Student: The target is 50S ribosomal protein L22: MMSSKVMPRSKGLNLRCKPQMINRAAHRVRGMAVSDAILRLTSQNDKASRLLLKLLNEAIANAEHNLELPSASLFVSCINVGKGVAMKRFRPVMRGMAHKYKKRTTNVEIILGTGEANG

The starting nanobody is: EVQLVESGGGLVQAGGSLRLSCVASGIDISYDMLAWYRQPPGNERDWVATIMNSITVYADSVKGRFTVSRDNAKNTLYLQMNSLEPEDTATYYCWDLDYEIWGQGTLVTVSS

Folding the sequences together gives this model.
Amino acid sequence: MMSSKVMPRSKGLNLRCKPQMINRAAHRVRGMAVSDAILRLTSQNDKASRLLLKLLNEAIANAEHNLELPSASLFVSCINVGKGVAMKRFRPVMRGMAHKYKKRTTNVEIILGTGEANG
Amino acid sequence: EVQLVESGGGLVQAGGSLRLSCVASGIDISYDMLAWYRQPPGNERDWVATIMNSITVYADSVKGRFTVSRDNAKNTLYLQMNSLEPEDTATYYCWDLDYEIWGQGTLVTVSS
Repeated sequence: MMSSKVMPRSKGLNLRCKPQMINRAAHRVRGMAVSDAILRLTSQNDKASRLLLKLLNEAIANAEHNLELPSASLFVSCINVGKGVAMKRFRPVMRGMAHKYKKRTTNVEIILGTGEANG
Repeated sequence: EVQLVESGGGLVQAGGSLRLSCVASGIDISYDMLAWYRQPPGNERDWVATIMNSITVYADSVKGRFTVSRDNAKNTLYLQMNSLEPEDTATYYCWDLDYEIWGQGTLVTVSS
């Protein structure tokens, strides 16, 4: 099958960063050439940006290694951000009591396009 | 026992060149995201360059003068710095994003 619908991608499940933070960082790089996205995410140097950089690196590696696409032609076509599982956590408080709280996680998928895409 | 060790820093005259090395031990950096940062005296640490797979990206202030590369056989990251300016004076650090570790830094001083 010679379908061109196979697009380089990467997934991160249950990342330990709030969906709002990831989506804010993702908004700033959607549609960018991968080199520009790397610049933007590197300059921000926050947890969300570092997580997206790891996923972007994986997607680029998939493009270069599996699809033999030139990295210069790659751009961020789509970043899907969804809620992951919530982790129950306890925090010590006064008198040795523990306080229950939730740690939200995020599912992220980065999909790359080639320079032939209209973006 | 994972560590990054930078070397190659020193005193150089403006217009000169230096090559920095960052040797990794305890990990294999062949596919890692690697970066160089620098901290000028009295300032925050600034990003310089990143290498991700075959992609290299540079801060505007060093573009055209600096080249990042890696030698997987030697487990080493390099920064070739040409046409150095006094503003390039800083302690240079290598960073492995995948392991989230910094080297201890190497000082570069560019005199006018």

All structures here are computed, and every binding outcome is inferred from them rather than measured.

The first variant is T50→N + I55→V + L97→V. Binder T50 grazes target I38 and T42, I55 rests against target V34, S35, I38, I60 and S71, and L97 lies on target R50, L53 and K54. Does predicted binding survive intact?

Tutor: No, it weakens sharply, and no reliable pose emerges. Both valines shorten packing side chains, which may matter, but the edits' effects can't be separated. The starting design remains the running best.

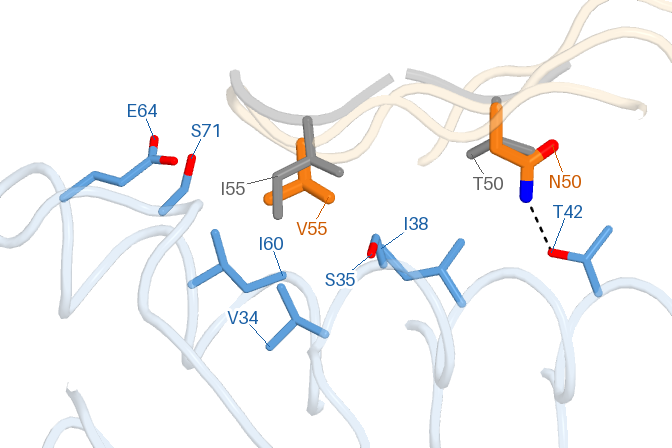
I55→V and T50→N near target V34, I38, T42 and I60, with old side chains gray, new ones orange and target residues blue. Throughout, dashed lines are the polar contacts of just the one model drawn; the description keeps to bonds found in a majority of the models.

Student: Is the binder expected to bind better with I55→T alone, at that contact with target V34, I38 and I60?

Tutor: No, far worse, with no convincing placement on the target. Threonine is branched like isoleucine but smaller and polar, which probably suits this largely greasy patch poorly. I55 stays.

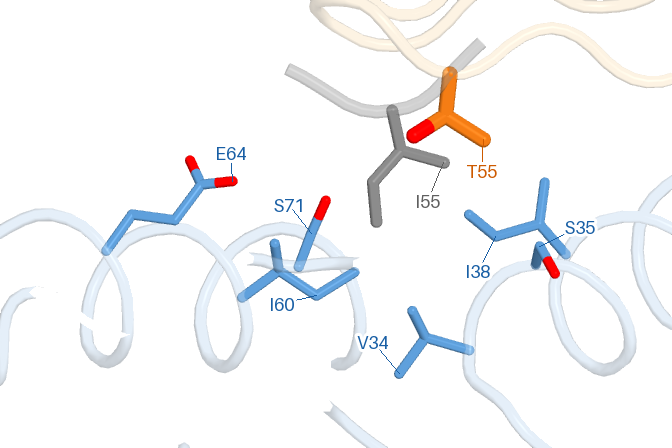
I55→T beside target V34, S35, I38 and I60.

Student: Take I55→R + V57→M + D98→E. Binder I55 occupies that patch, V57 leans on target S35 and I38, and D98 brushes target K54. Is this variant a weaker or stronger partner?

Tutor: Much weaker, the prediction suggests, and its pose is uncertain. Placing a long, charged arginine among nonpolar residues could be costly, though either other edit may contribute. None is kept.

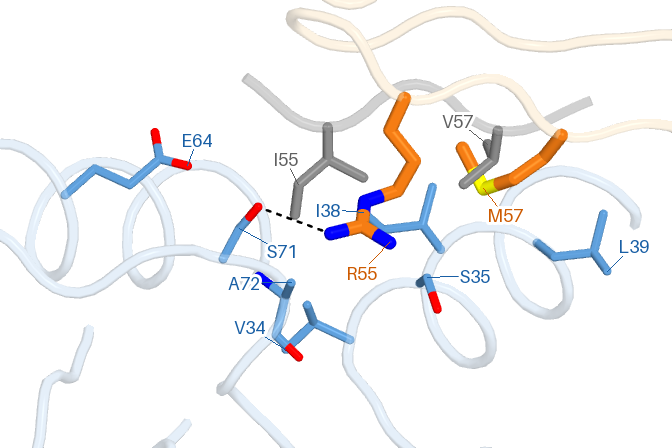
I55→R and V57→M near target V34, S35, I38 and L39.

Student: Binder M52 sits against target I38 and N57. Does modelled binding survive M52→Q intact?

Tutor: No, it falls steeply, leaving no dependable contacts to inspect. Glutamine has a similar reach, so it may push a polar amide against target I38 without suitable hydrogen-bond partners. The edit is dropped.

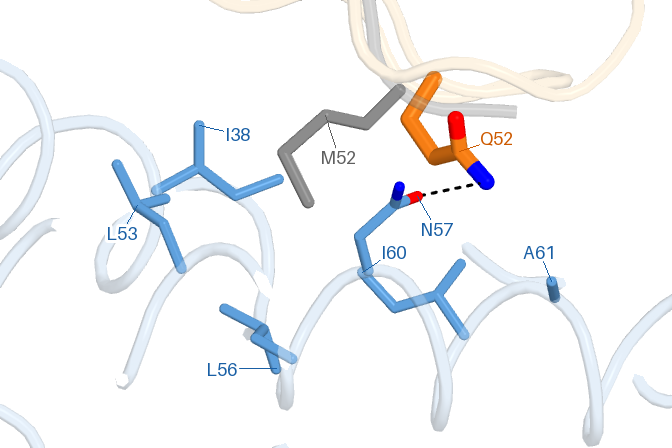
M52→Q among target I38, L53, N57 and I60.

Student: What about I55→M + V57→F + L97→F? Binder I55 and V57 both touch target S35 and I38, while L97 meets target R50, L53 and K54. Is predicted binding better?

Tutor: No, far worse, and the binder finds no clear position. The bulky rings might crowd the target's helices, but the methionine could also be responsible. The running best is unchanged.

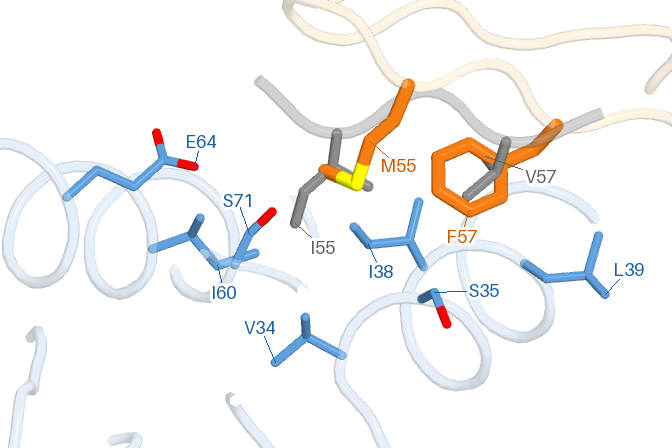
I55→M and V57→F beside target V34, S35, I38 and L39.

Student: Binder N53 hydrogen-bonds to the side chain and backbone of target N57 and touches target I60 and A61. Is the N53→I variant a weaker or stronger partner?

Tutor: Far weaker, it appears, with no trustworthy predicted pose. Isoleucine's side chain cannot make those hydrogen bonds, and extra nonpolar surface apparently doesn't compensate. The edit is set aside.

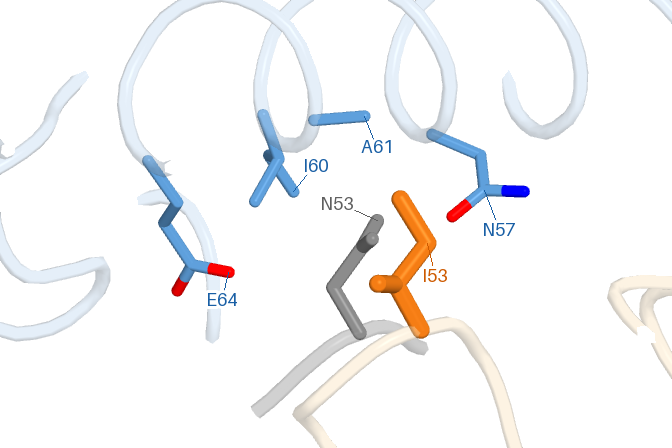
N53→I near target N57, I60, A61 and E64.

Student: Does computed binding survive L97→I intact, given the leucine's contacts with target R50, L53 and K54?

Tutor: No, it weakens. Isoleucine makes no consistent contact, and binder E100 loses its salt bridge to target K54. Branching closer to the backbone may shift this CDR3 loop, even though size and greasiness are preserved. The edit isn't kept.

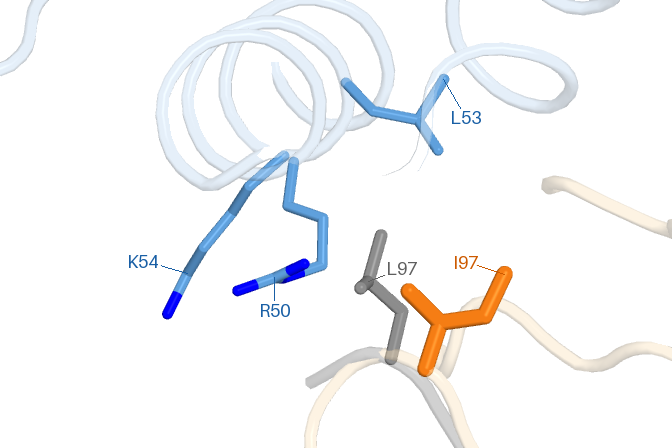
L97→I beside target R50, L53 and K54.

Student: Consider M33→V + M52→L + L97→E. Binder M33 contacts target L53, K54 and N57, M52 meets target I38 and N57, and L97 covers target R50, L53 and K54. Is the binder predicted to bind better?

Tutor: No, much worse, and the complex is poorly defined. Glutamate could in principle pair with the nearby positive charges, but replacing both flexible methionines with branched residues may spoil the fit. The starting design stands.

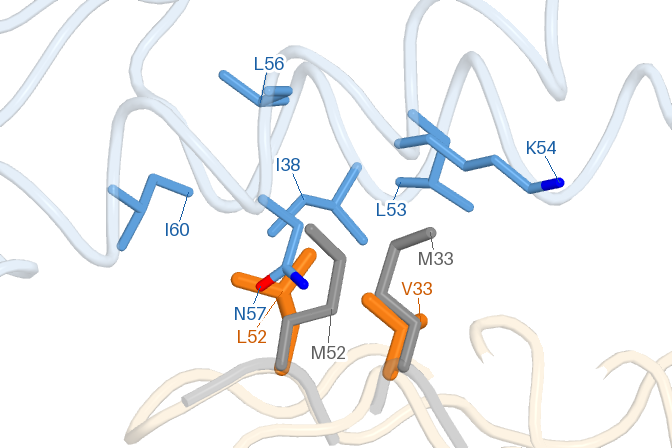
M52→L and M33→V near target I38, L53, K54 and N57.

Student: In M52→A + S54→L + L97→R, binder M52 and L97 start with those same contacts, and S54 hydrogen-bonds to target E64 and S71. A weaker or stronger partner?

Tutor: Much weaker by prediction, without a settled pose. Leucine lacks serine's hydroxyl, and arginine brings positive charge toward target R50 and K54. Either could hurt, and nothing carries forward.

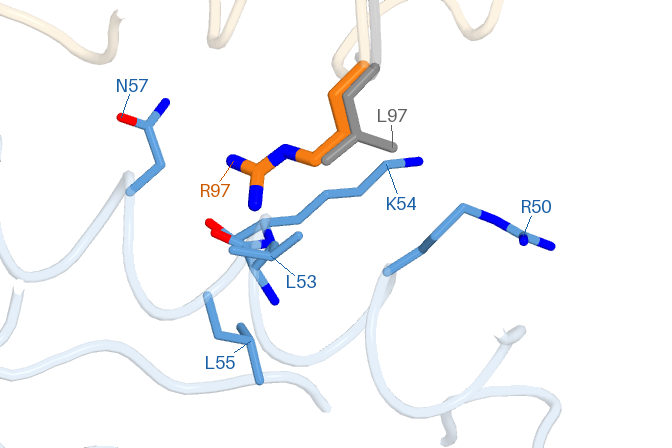
L97→R, laid onto the earlier design's pose, near target R50, L53 and K54.

Student: Does predicted binding survive I55→M by itself, where isoleucine nestles against target V34, I38 and I60?

Tutor: No, it drops sharply, and no credible arrangement appears. Methionine is nonpolar too, so this patch seems to need isoleucine's compact, branched shape as well as its greasiness. I55 is retained.

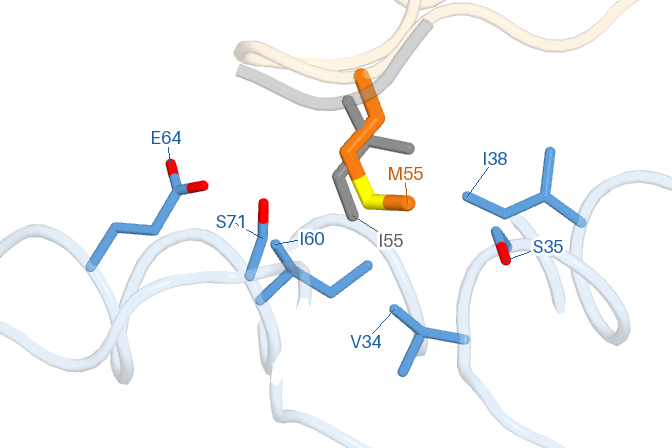
I55→M among target V34, S35, I38 and I60.

Student: S54→A removes the binder hydroxyl that bonds to target E64 and S71. Is modelled binding better?

Tutor: No, worse. Alanine only skims those residues, and a new contact between binder M52 and target L56 doesn't make up the difference. The lost hydrogen bonds are the likely cause, so serine stays.

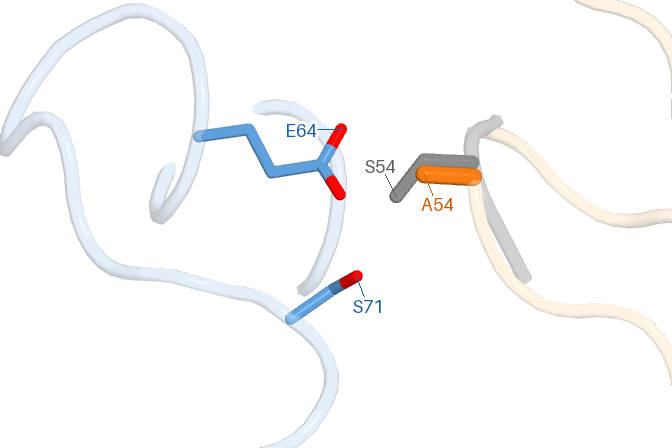
S54→A beside target E64 and S71.

Student: Next is S54→N + Y58→F + L97→F. Binder S54 makes those hydrogen bonds, Y58 lightly touches target L39, and L97 rests on target R50, L53 and K54. Is this a weaker or stronger partner?

Tutor: Far weaker in the prediction, with a pose too uncertain to explain why. Asparagine may be too large for serine's place, or the ring at binder position 97 may fit badly. The variant is discarded.

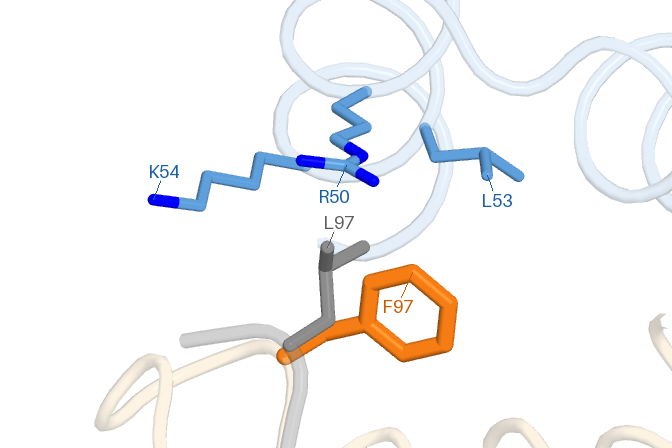
L97→F near target R50, L53 and K54.

Student: Does expected binding survive Y31→D + S54→T + V57→I intact? Binder Y31 grazes target N57, S54 bonds to target E64 and S71, and V57 touches target S35 and I38.

Tutor: No, it weakens greatly, and the binder has no reliable placement. Threonine and isoleucine each add just one carbon, which might mean space is tight, but the new charge at binder position 31 could equally matter. The running best holds.

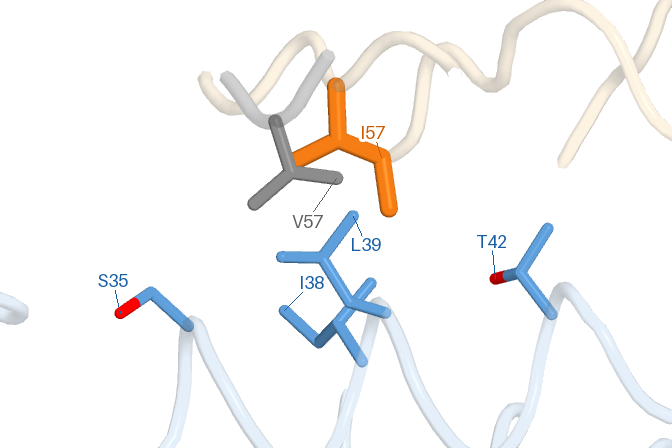
V57→I beside target S35, I38, L39 and T42.

Student: And N53→D + S54→N + L97→F? Binder N53 bonds to target N57, S54 bonds to target E64 and S71, and L97 lies along target R50, L53 and K54. Is computed binding better?

Tutor: No, far worse, with no well-defined complex. Aspartate loses the amide's hydrogen-bond donor and might repel target E64. The other two edits also appeared together in a much weaker variant, however, so aspartate can't be singled out. None is adopted.

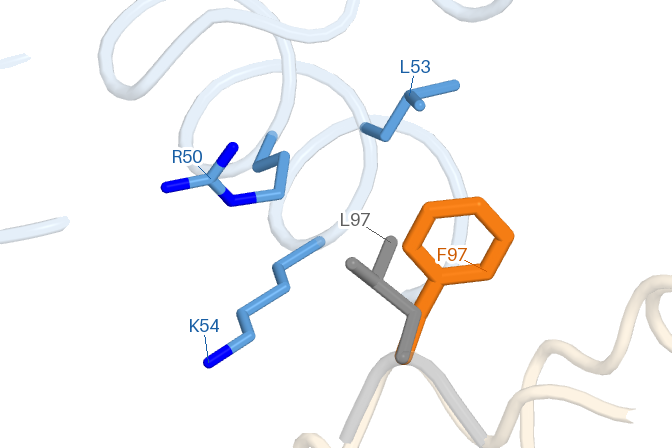
L97→F, overlaid on the earlier design's pose, beside target R50, L53 and K54.

Student: Now D32→H + M52→A + L97→N. Binder D32 has no lasting target contact, M52 presses on target I38 and N57, and L97 on target R50, L53 and K54. Is this variant a weaker or stronger partner?

Tutor: Stronger, the prediction indicates, and it becomes the running best. Binder H32 brushes target N57, A52 lightly touches target I38, N57 and I60, and N97 hydrogen-bonds to the backbone of target R50. Binder M33 and T50 now lean on target I38, while I55 loses that contact. Binder E100 switches its salt bridge from target K54 to R50.

The small alanine may let the interface resettle, with asparagine securing CDR3. Yet M52→A also appeared in a much weaker variant, so the credit belongs to the combination.

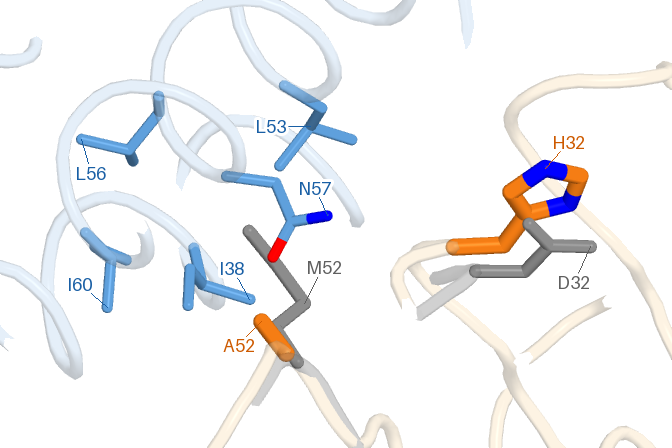
M52→A and D32→H near target I38, L53, N57 and I60.

Student: On that running best, binder N53 still bonds to the side chain and backbone of target N57 and touches target I60 and A61. Does predicted binding survive N53→Q intact?

Tutor: Yes, and it improves, so the edit is kept. Glutamine hydrogen-bonds to target N57 and H65 and lies against I60, A61 and E64, although the bond to N57's backbone is gone. Its extra carbon probably carries the amide farther along the helix, preserving chemistry that isoleucine lacks.

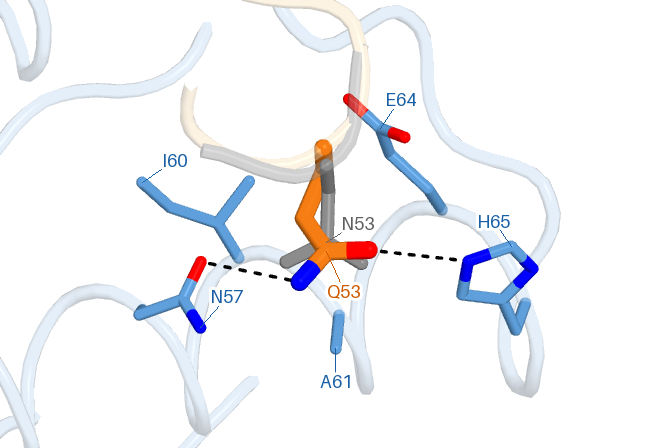
N53→Q among target N57, I60, A61, E64 and H65.

Student: Which design is best overall?

Tutor: The one carrying D32→H + M52→A + N53→Q + L97→N. It is predicted to bind far better than the start, and its interface is modelled with confidence: EVQLVESGGGLVQAGGSLRLSCVASGIDISYHMLAWYRQPPGNERDWVATIAQSITVYADSVKGRFTVSRDNAKNTLYLQMNSLEPEDTATYYCWDNDYEIWGQGTLVTVSS

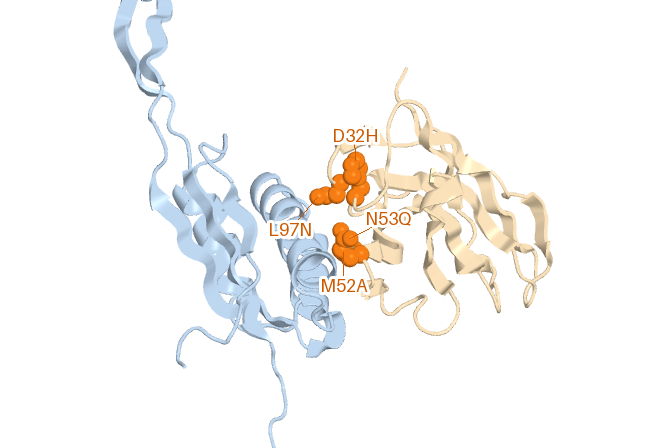
The whole final complex, with the target pale blue, the binder pale orange and side chains that differ from the start as orange spheres.

Student: What does this target want from a binder?

Tutor: The predictions favor close nonpolar packing on its helices, bordered by well-placed hydrogen bonds. The clearest evidence is in the binder's CDR2: isoleucine at 55 against target V34 and I60, serine at 54 bonding to target E64 and S71, and an amide at 53, preferably glutamine, reaching target N57 and H65.

Binder M33, T50 and V57 gather around target I38, and W47 covers target L39 and T42, though no variant isolates their roles. The predictions also favor binder H32, a small A52 and a polar N97 as a set, with E100 pairing with target R50.

They disfavor stripping the hydrogen-bonding groups from binder positions 53 and 54, glutamine at 52, and threonine or methionine at 55. Every variant with phenylalanine or a charge at 97 also fares poorly, though always alongside other edits. Even isoleucine for leucine there weakens predicted binding, so similar chemistry is no guarantee of a similar fit.